# Mutational analysis of a minibinder against a staphylococcal adenylyltransferase

The target is a probable nicotinate-nucleotide adenylyltransferase from *Staphylococcus agnetis*, a member of an enzyme family involved in NAD biosynthesis.

Target sequence: MEKIVIYGGQFNPIHSAHEMVATMVNEAIAPDIFYFLPSYKSPLKVHTDIIDVKHRIEMIQCVIKNLGFGTIRYDELERKGDSYTYDTLKIVQEAHPSAKLYFVIGTDQYEQLAQWYKIDMLRSFVTFIVVNRQPKAVINDESIIQVNMPEMAISSTEIRERRKRGQTIHMWVPLNVEHYIMKEDLYG

The site combines a methionine-rich helical face with a neighbouring strand and loops. A 65-residue minibinder lies across it as two helices joined by a loop.

Starting binder sequence: SEALRRQKRQLRGAGRFLAKKVKLFEAGDYGERARREAAQIVREIYDIYLRMKADYERSAAEEAQ

Structure prediction before any mutation:
């Protein structure tokens, strides 16, 4: 049975914590396909700087090169509007009707899962992989796969702010992502 | 068990990730402040690895009983 992992996020930019999550999940599941699913716009407001979508794509490709696995899905970027996870993953299911689908979420998303659009339908064909950001947190839910990775103090927002302040982002992002950010003068 | 084997694979992945980041840190040429900030990131990754290792060892010990 084919196994497909989908890792969603804004990736603005993709960073070292994302790379570590992808590594952990890939080791845990050993999927046949690992999709990165960048969203079109921030779930938060427009106060984040707008950069050309091509740059987010290029930086994800930098991480894929480091990992040696992964492919980008463009479904949400091409939709250019509000995207519900159900709608996107239904498209993936229809393209891969015999595959077992896994979707990567954080603990905070897991706690809000009951509020997701068509969550009962989504759970019928998707297994969630929960990246547990608390070292002591135990999730008693046999329907999910838990990856126990405590939260790193790395966020895309902090990286963007550090760029505006002229502070280093070395190690916050993989080396080739850092090179790309500096070369294209992103977020500064 | 399958859960324990999965946990072991995750620990190995974290170990490889840490080793890569340590090598990149050691190869870098930094100003003093930038070096301290980069070292903090490596330390956080190391702490994550140590917590995962402890969790795995605990799980393995419990299964051996």
């Amino acid at each position: 049975m084919e196994k497909i992992v989908i890792y969603g996020g804004q990736f603005n930019p993709i960073h070292s914590a994302h790379e570590m999550v992808a590594t952990m999940v890939n080791e845990a599941i050993a999927p046949d396909i690992f999709y990165f699913l960048p969203s079109y716009k921030s779930p938060l407001k427009v106060h984040t700087d707008i950069i050309d979508v091509k740059h987010r794509i290029e930086m994800i490709q930098c991480v894929i090169k480091n990992l040696g696995f992964g492919t980008i899905r463009y479904d949400e970027l091409e939709r250019k509007g509000d995207s519900y996870t159900y709608d996107t993953l239904k498209i993936v299911q229809e393209a891969h009707p015999s595959a077992k689908l896994y979707f990567v979420i954080g603990t905070d998303q897991y706690e809000q899962l009951a509020q997701w659009y068509k969550i009962d339908m989504l759970r019928s064909f998707v297994t969630f992989i929960v990246v547990n950001r608390q070292p002591k947190a135990v999730i008693n839910d046999e329907s999910i796969i838990q990856v126990n990775m405590p939260e790193m103090a790395i966020s895309s927002t902090e990286i963007r702010e550090r760029r505006k302040r002229g502070q280093t982002i070395h190690m916050w992002v993989p080396l080739n992502v850092e090179h790309y950010i500096m070369k294209e003068d992103l977020y500064g | 068990s399958e859960a324990l084997r999965r946990q072991k694979r995750q620990l190995r992945g974290a170990g490889r990730f840490l080793a890569k980041k340590v090598k990149l840190f050691e190869a870098g040429d930094y100003g003093e402040r930038a070096r301290r900030e980069a070292a903090q990131i490596v330390r956080e990754i190391y702490d994550i690895y140590l917590r995962m290792k402890a969790d795995y060892e605990r799980s393995a010990a419990e299964e051996a009983q």

Binder helix 1 follows the target helix from S16 to A28, meeting nonpolar M20 and M24 and acidic E19 and E27. Helix 2 covers the target loops that carry P150, M152, I154, M171 and W172, and reaches the basic R162. All structures and effects described here are computed rather than measured, and each outcome reflects an assessment of the predicted interface. Each variant is compared with the baseline, the best design up to that point.

## 1. G13→S

The mutation G13→S, in helix 1, is disfavored by the calculation. The glycine lies at the edge of contact with target T23, M24 and E27, whereas the serine rests against E27. The helices may approach too closely here to accommodate a side chain comfortably. Glycine is retained.

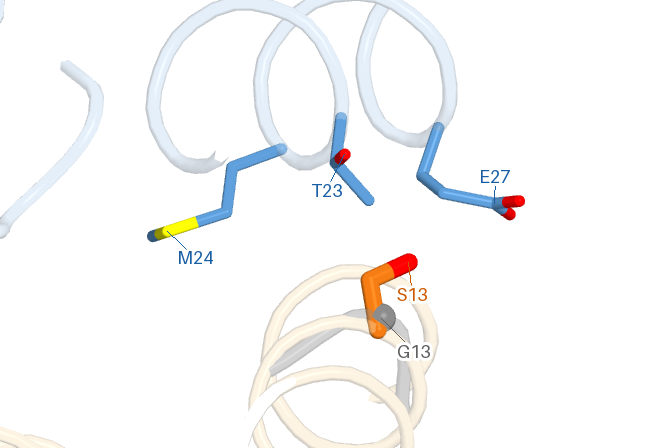
G13→S beside target T23, M24 and E27, with the old side chain in gray, the new one in orange and target residues in blue. In every panel, a dashed line is a polar contact in that particular model; the text goes by what most predictions agree on, which may be fewer bonds.

## 2. Y30→E

With Y30→E in the connecting loop, the design is expected to be a much weaker binder. The tyrosine both lies against target H170 and hydrogen-bonds to it, while the glutamate variant cannot be placed reliably on the target. A flexible carboxylate is probably a poor substitute for a ring that supplies both a broad surface and a hydroxyl. The baseline keeps Y30.

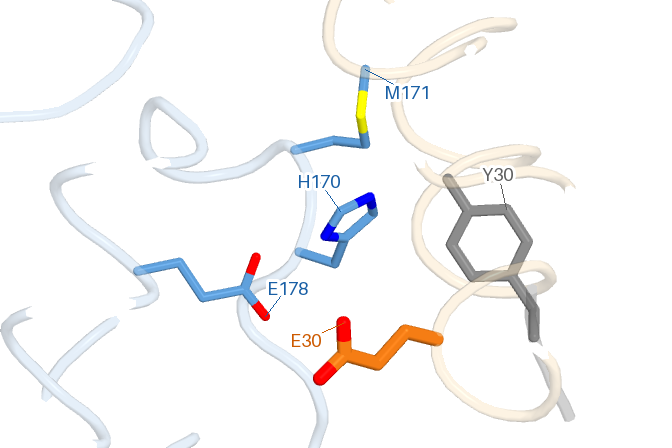
Y30→E, with the variant laid onto the earlier design's pose, near target H170, M171 and E178.

## 3. A14→Y

The predicted effect of A14→Y, in helix 1, is negative. The alanine methyl group sits against target M24, and with tyrosine the calculation finds no dependable binding arrangement. A plausible reading is that the space is too shallow for an aromatic ring, so alanine stays.

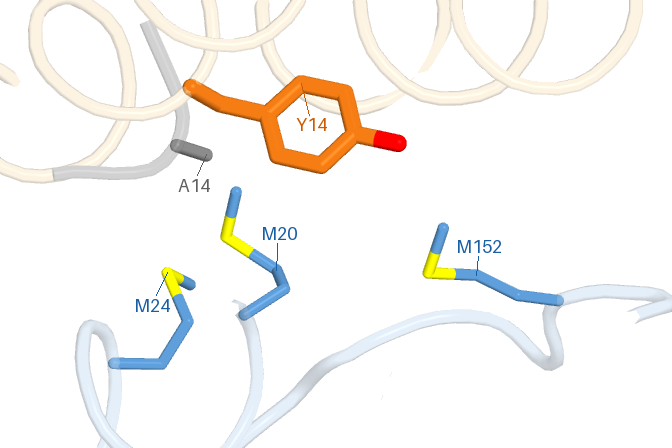
A14→Y with target M20, M24 and M152.

## 4. L11→V

The L11→V variant is expected to be a stronger binder. Neither leucine nor valine at this helix 1 position makes a persistent contact with the target, so the contacts do not explain the gain. The smaller side chain might act indirectly, through the binder's own packing. V11 enters the baseline.

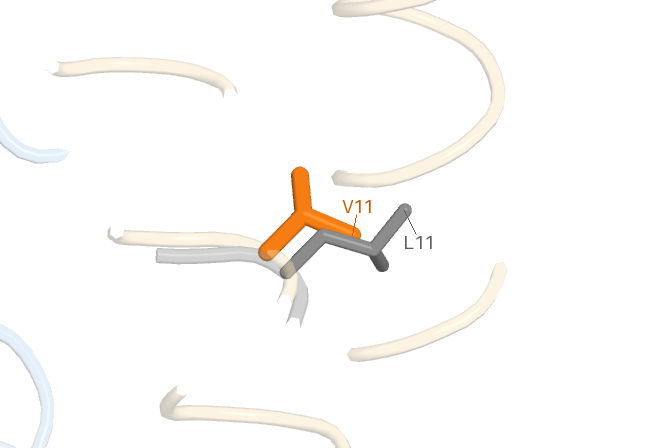
L11→V, with no target residue close enough to be drawn.

## 5. I41→L + R51→S

The helix 2 combination I41→L + R51→S is strongly disfavored. I41 nestles against target I154, M171 and W172, whereas leucine keeps I154 and W172 but loses M171. The short serine also gives up the contact that R51 makes with target P150. Altered branching at 41 may fit the hydrophobic patch less well, but the two effects cannot be separated. Neither mutation is kept.

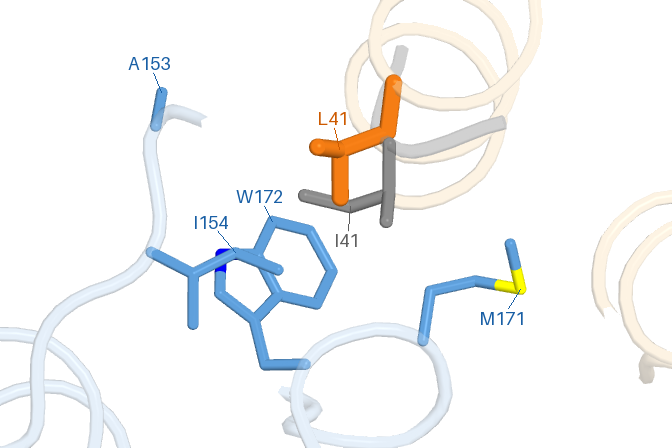
I41→L with target A153, I154, M171 and W172.

## 6. I41→Y

I41→Y has a large negative predicted effect. Where isoleucine fits against target I154, M171 and W172, tyrosine leaves the binder's placement uncertain. Together with the preceding variant, this suggests that the patch selects for shape as well as hydrophobicity, and that a long ring with a polar tip suits it poorly. I41 remains.

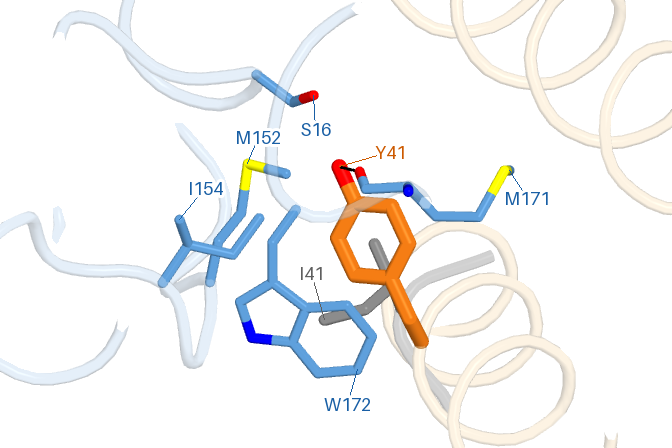
I41→Y among target S16, M152, I154, M171 and W172.

## 7. E37→Q

E37→Q, in helix 2, is expected to give a much weaker binder. The glutamate forms a salt bridge with target R162, which becomes a hydrogen bond with the neutral glutamine, and both residues touch target W172. The amide may be a poorer partner for arginine, although this comparison alone does not establish that the position requires a charge. The baseline is unchanged.

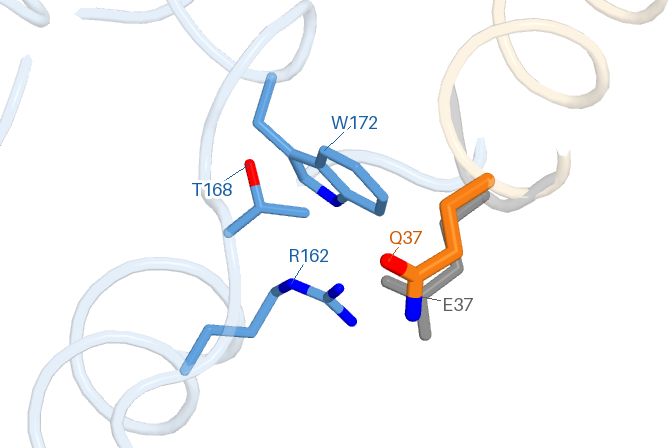
E37→Q beside target R162, T168 and W172.

## 8. E44→Q

The calculation strongly favors E44→Q, also in helix 2. Both residues lie against target A153 and hydrogen-bond to its backbone. Elsewhere, binder K21 loses its hydrogen bond to target S16, and binder L24 loses contact with target H170 and M171. These changes do not account for the improvement. One possibility is that a neutral amide is less costly than a carboxylate to withdraw from water beside this loop. Q44 joins V11 in the baseline.

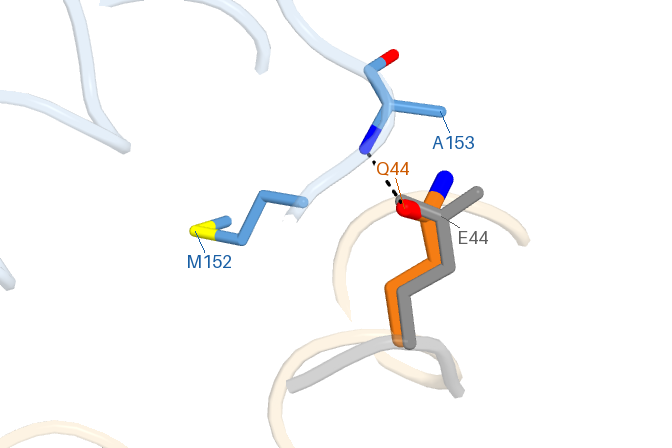
E44→Q beside target M152 and A153.

## 9. R6→K + A34→G

For R6→K + A34→G, the predicted effect is strongly negative. In helix 1, R6 rests on target A28 and I145, while lysine only grazes A28. In helix 2, removing the A34 methyl leaves little contact with target T168.

Binder R9 also loses its packing against target E27 and its hydrogen bond to the A28 backbone, and binder E37 parts from T168. In return, binder K21 regains its bond to target S16 and binder L24 meets target L175. Lost packing and glycine's low helix propensity could both contribute, but neither mutation is tested alone. Both are discarded.

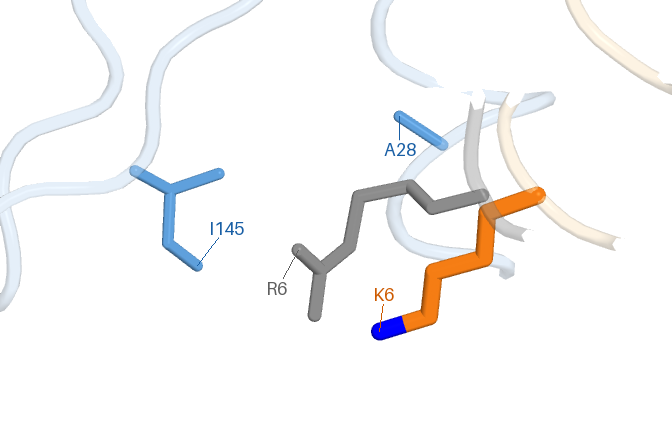
R6→K with target A28 and I145.

## 10. A14→W + Q44→W

A much weaker binder is expected from A14→W + Q44→W, which places a tryptophan in each helix. In the baseline, A14 touches target M24 and Q44 bonds to the backbone of target A153. The variant yields no trustworthy model of the complex. Crowding at 14 would agree with the tyrosine result there, although the mutation at 44 may also contribute. A14 and Q44 are retained.

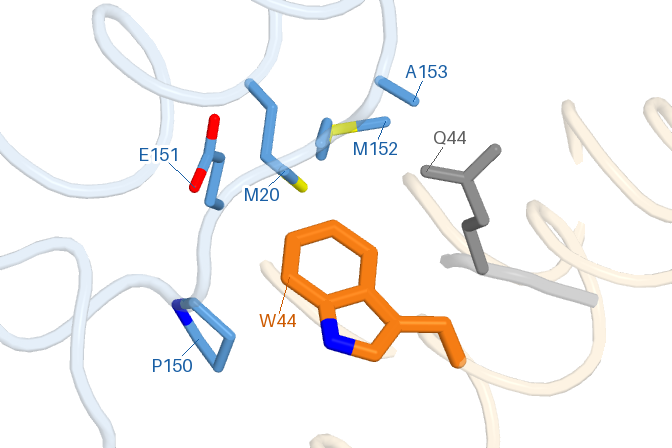
Q44→W with target M20, P150, E151, M152 and A153.

## 11. Q10→F + L24→I

The helix 1 pair Q10→F + L24→I is favored by the calculation. Q10 contacts target A28 and V147, and phenylalanine extends this to M24, V25 and I145, a nonpolar surface well suited to an aromatic ring. L24 only brushes target H170 and L175, whereas isoleucine settles against M171.

Along the same helix, R12 gains contact with target E27, F17 reaches target T23, and K20 forms a salt bridge with target E19, while R9 loses its bond to the E27 backbone. Broader hydrophobic coverage is a likely explanation, though the credit belongs to the pair. Both mutations are carried forward.

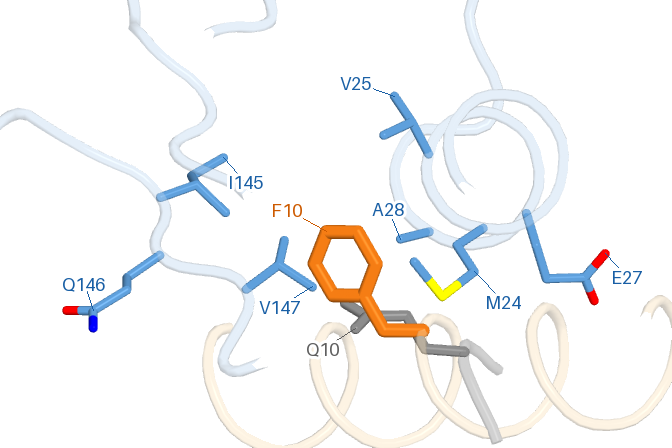
Q10→F with target residues including M24, V25, A28, I145 and V147.

## 12. R51→K

R51→K, in helix 2, leaves the prediction essentially unchanged. Lysine lies against target P150 as arginine does, presumably because either long side chain offers the proline a similar aliphatic surface. The baseline keeps R51.

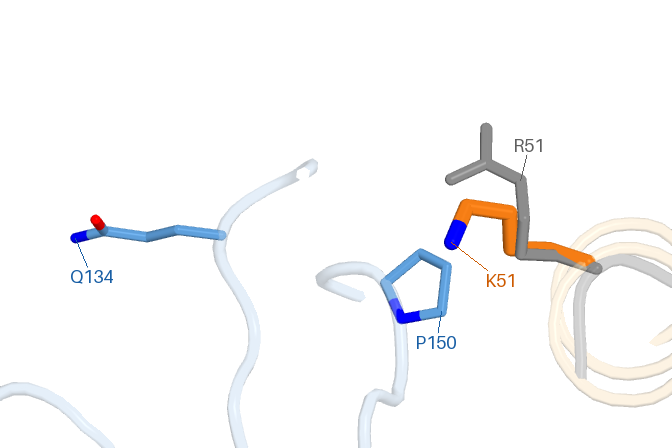
R51→K near target Q134 and P150.

## 13. E37→P

The predicted effect of E37→P is about neutral. Proline preserves the contacts with target T168 and W172 but forfeits the salt bridge to R162, and binder F25 loses contact with target M171. The salt bridge therefore appears dispensable in this baseline, and its loss is at best an incomplete explanation of the glutamine result. Proline's compact nonpolar ring may compensate in a way that an amide cannot. E37 stays.

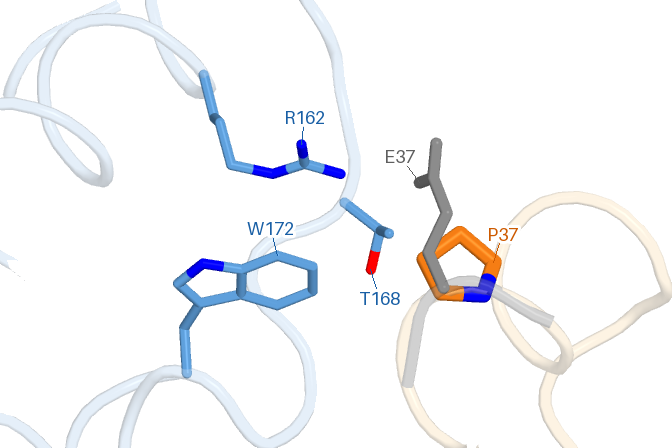
E37→P beside target R162, T168 and W172.

## 14. V42→I

The calculation neither favors nor disfavors V42→I in helix 2. Both branched side chains touch target M171, so the extra carbon finds no new partner. Binder K21 loses its salt bridge to target E19 without an evident net cost. Valine is retained.

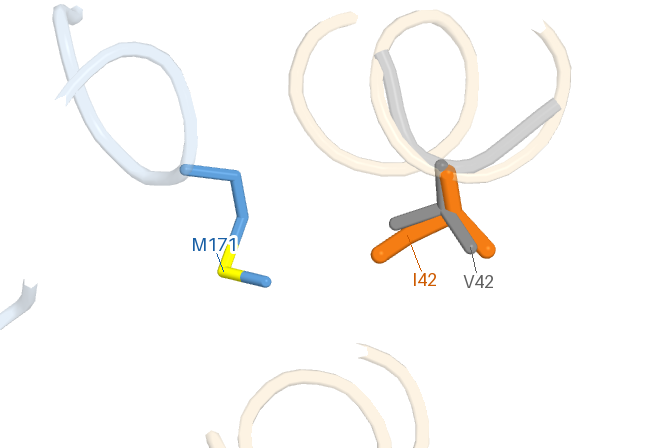
V42→I with target M171.

## 15. G13→Y

G13→Y is expected to weaken binding greatly. Glycine sits just off target T23, M24 and E27, and with tyrosine no reliable orientation of the binder emerges. As with serine, the likely cause is a lack of room between binder and target helices, here aggravated by a far larger side chain. The baseline stands.

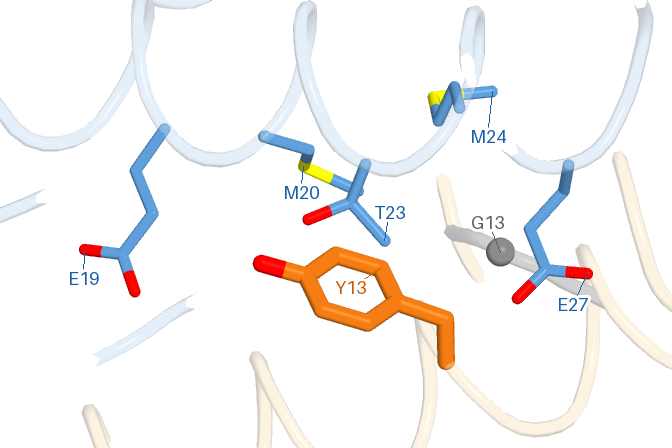
G13→Y with target E19, M20, T23, M24 and E27.

## The final design and the preferences of the site

The best design is variant 11, which carries Q10→F + L11→V + L24→I + E44→Q. It is expected to be a much stronger binder than the starting design, and its interface is modelled with confidence.

Final binder sequence: SEALRRQKRFVRGAGRFLAKKVKIFEAGDYGERARREAAQIVRQIYDIYLRMKADYERSAAEEAQ

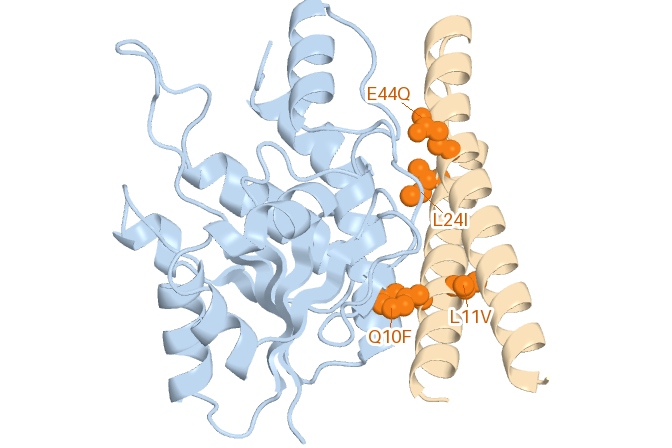
The whole final complex, with the target in pale blue, the binder in pale orange and the side chains that differ from the start as orange spheres.

The predictions favor a closely fitted hydrophobic face bordered by polar contacts. On helix 1, this means aromatic F10 against the target surface around V25 and I145, paired with branched I24 against M171, and very small residues at 13 and 14. Valine is preferred to leucine at 11, for reasons the contacts leave open. In the final model, binder F17 covers target M20, while basic R12, R16, K20 and K21 pair with target E27 or E19, although these positions are not varied.

In the loop and helix 2, the predictions favor Y30 against target H170, isoleucine at 41 against target I154, M171 and W172, and a neutral amide at 44 beside the target's A153 backbone. Binder I45, I48 and M52, also untested, extend the nonpolar face over the target's methionines. Position 37 accepts glutamate or proline, 42 valine or isoleucine, and 51 arginine or lysine. The calculations argue against serine or tyrosine at 13, aromatic bulk at 14 or 41, glutamate at 30 and glutamine at 37, and against the paired mutations that reduce packing at 6 and 34 or at 41 and 51.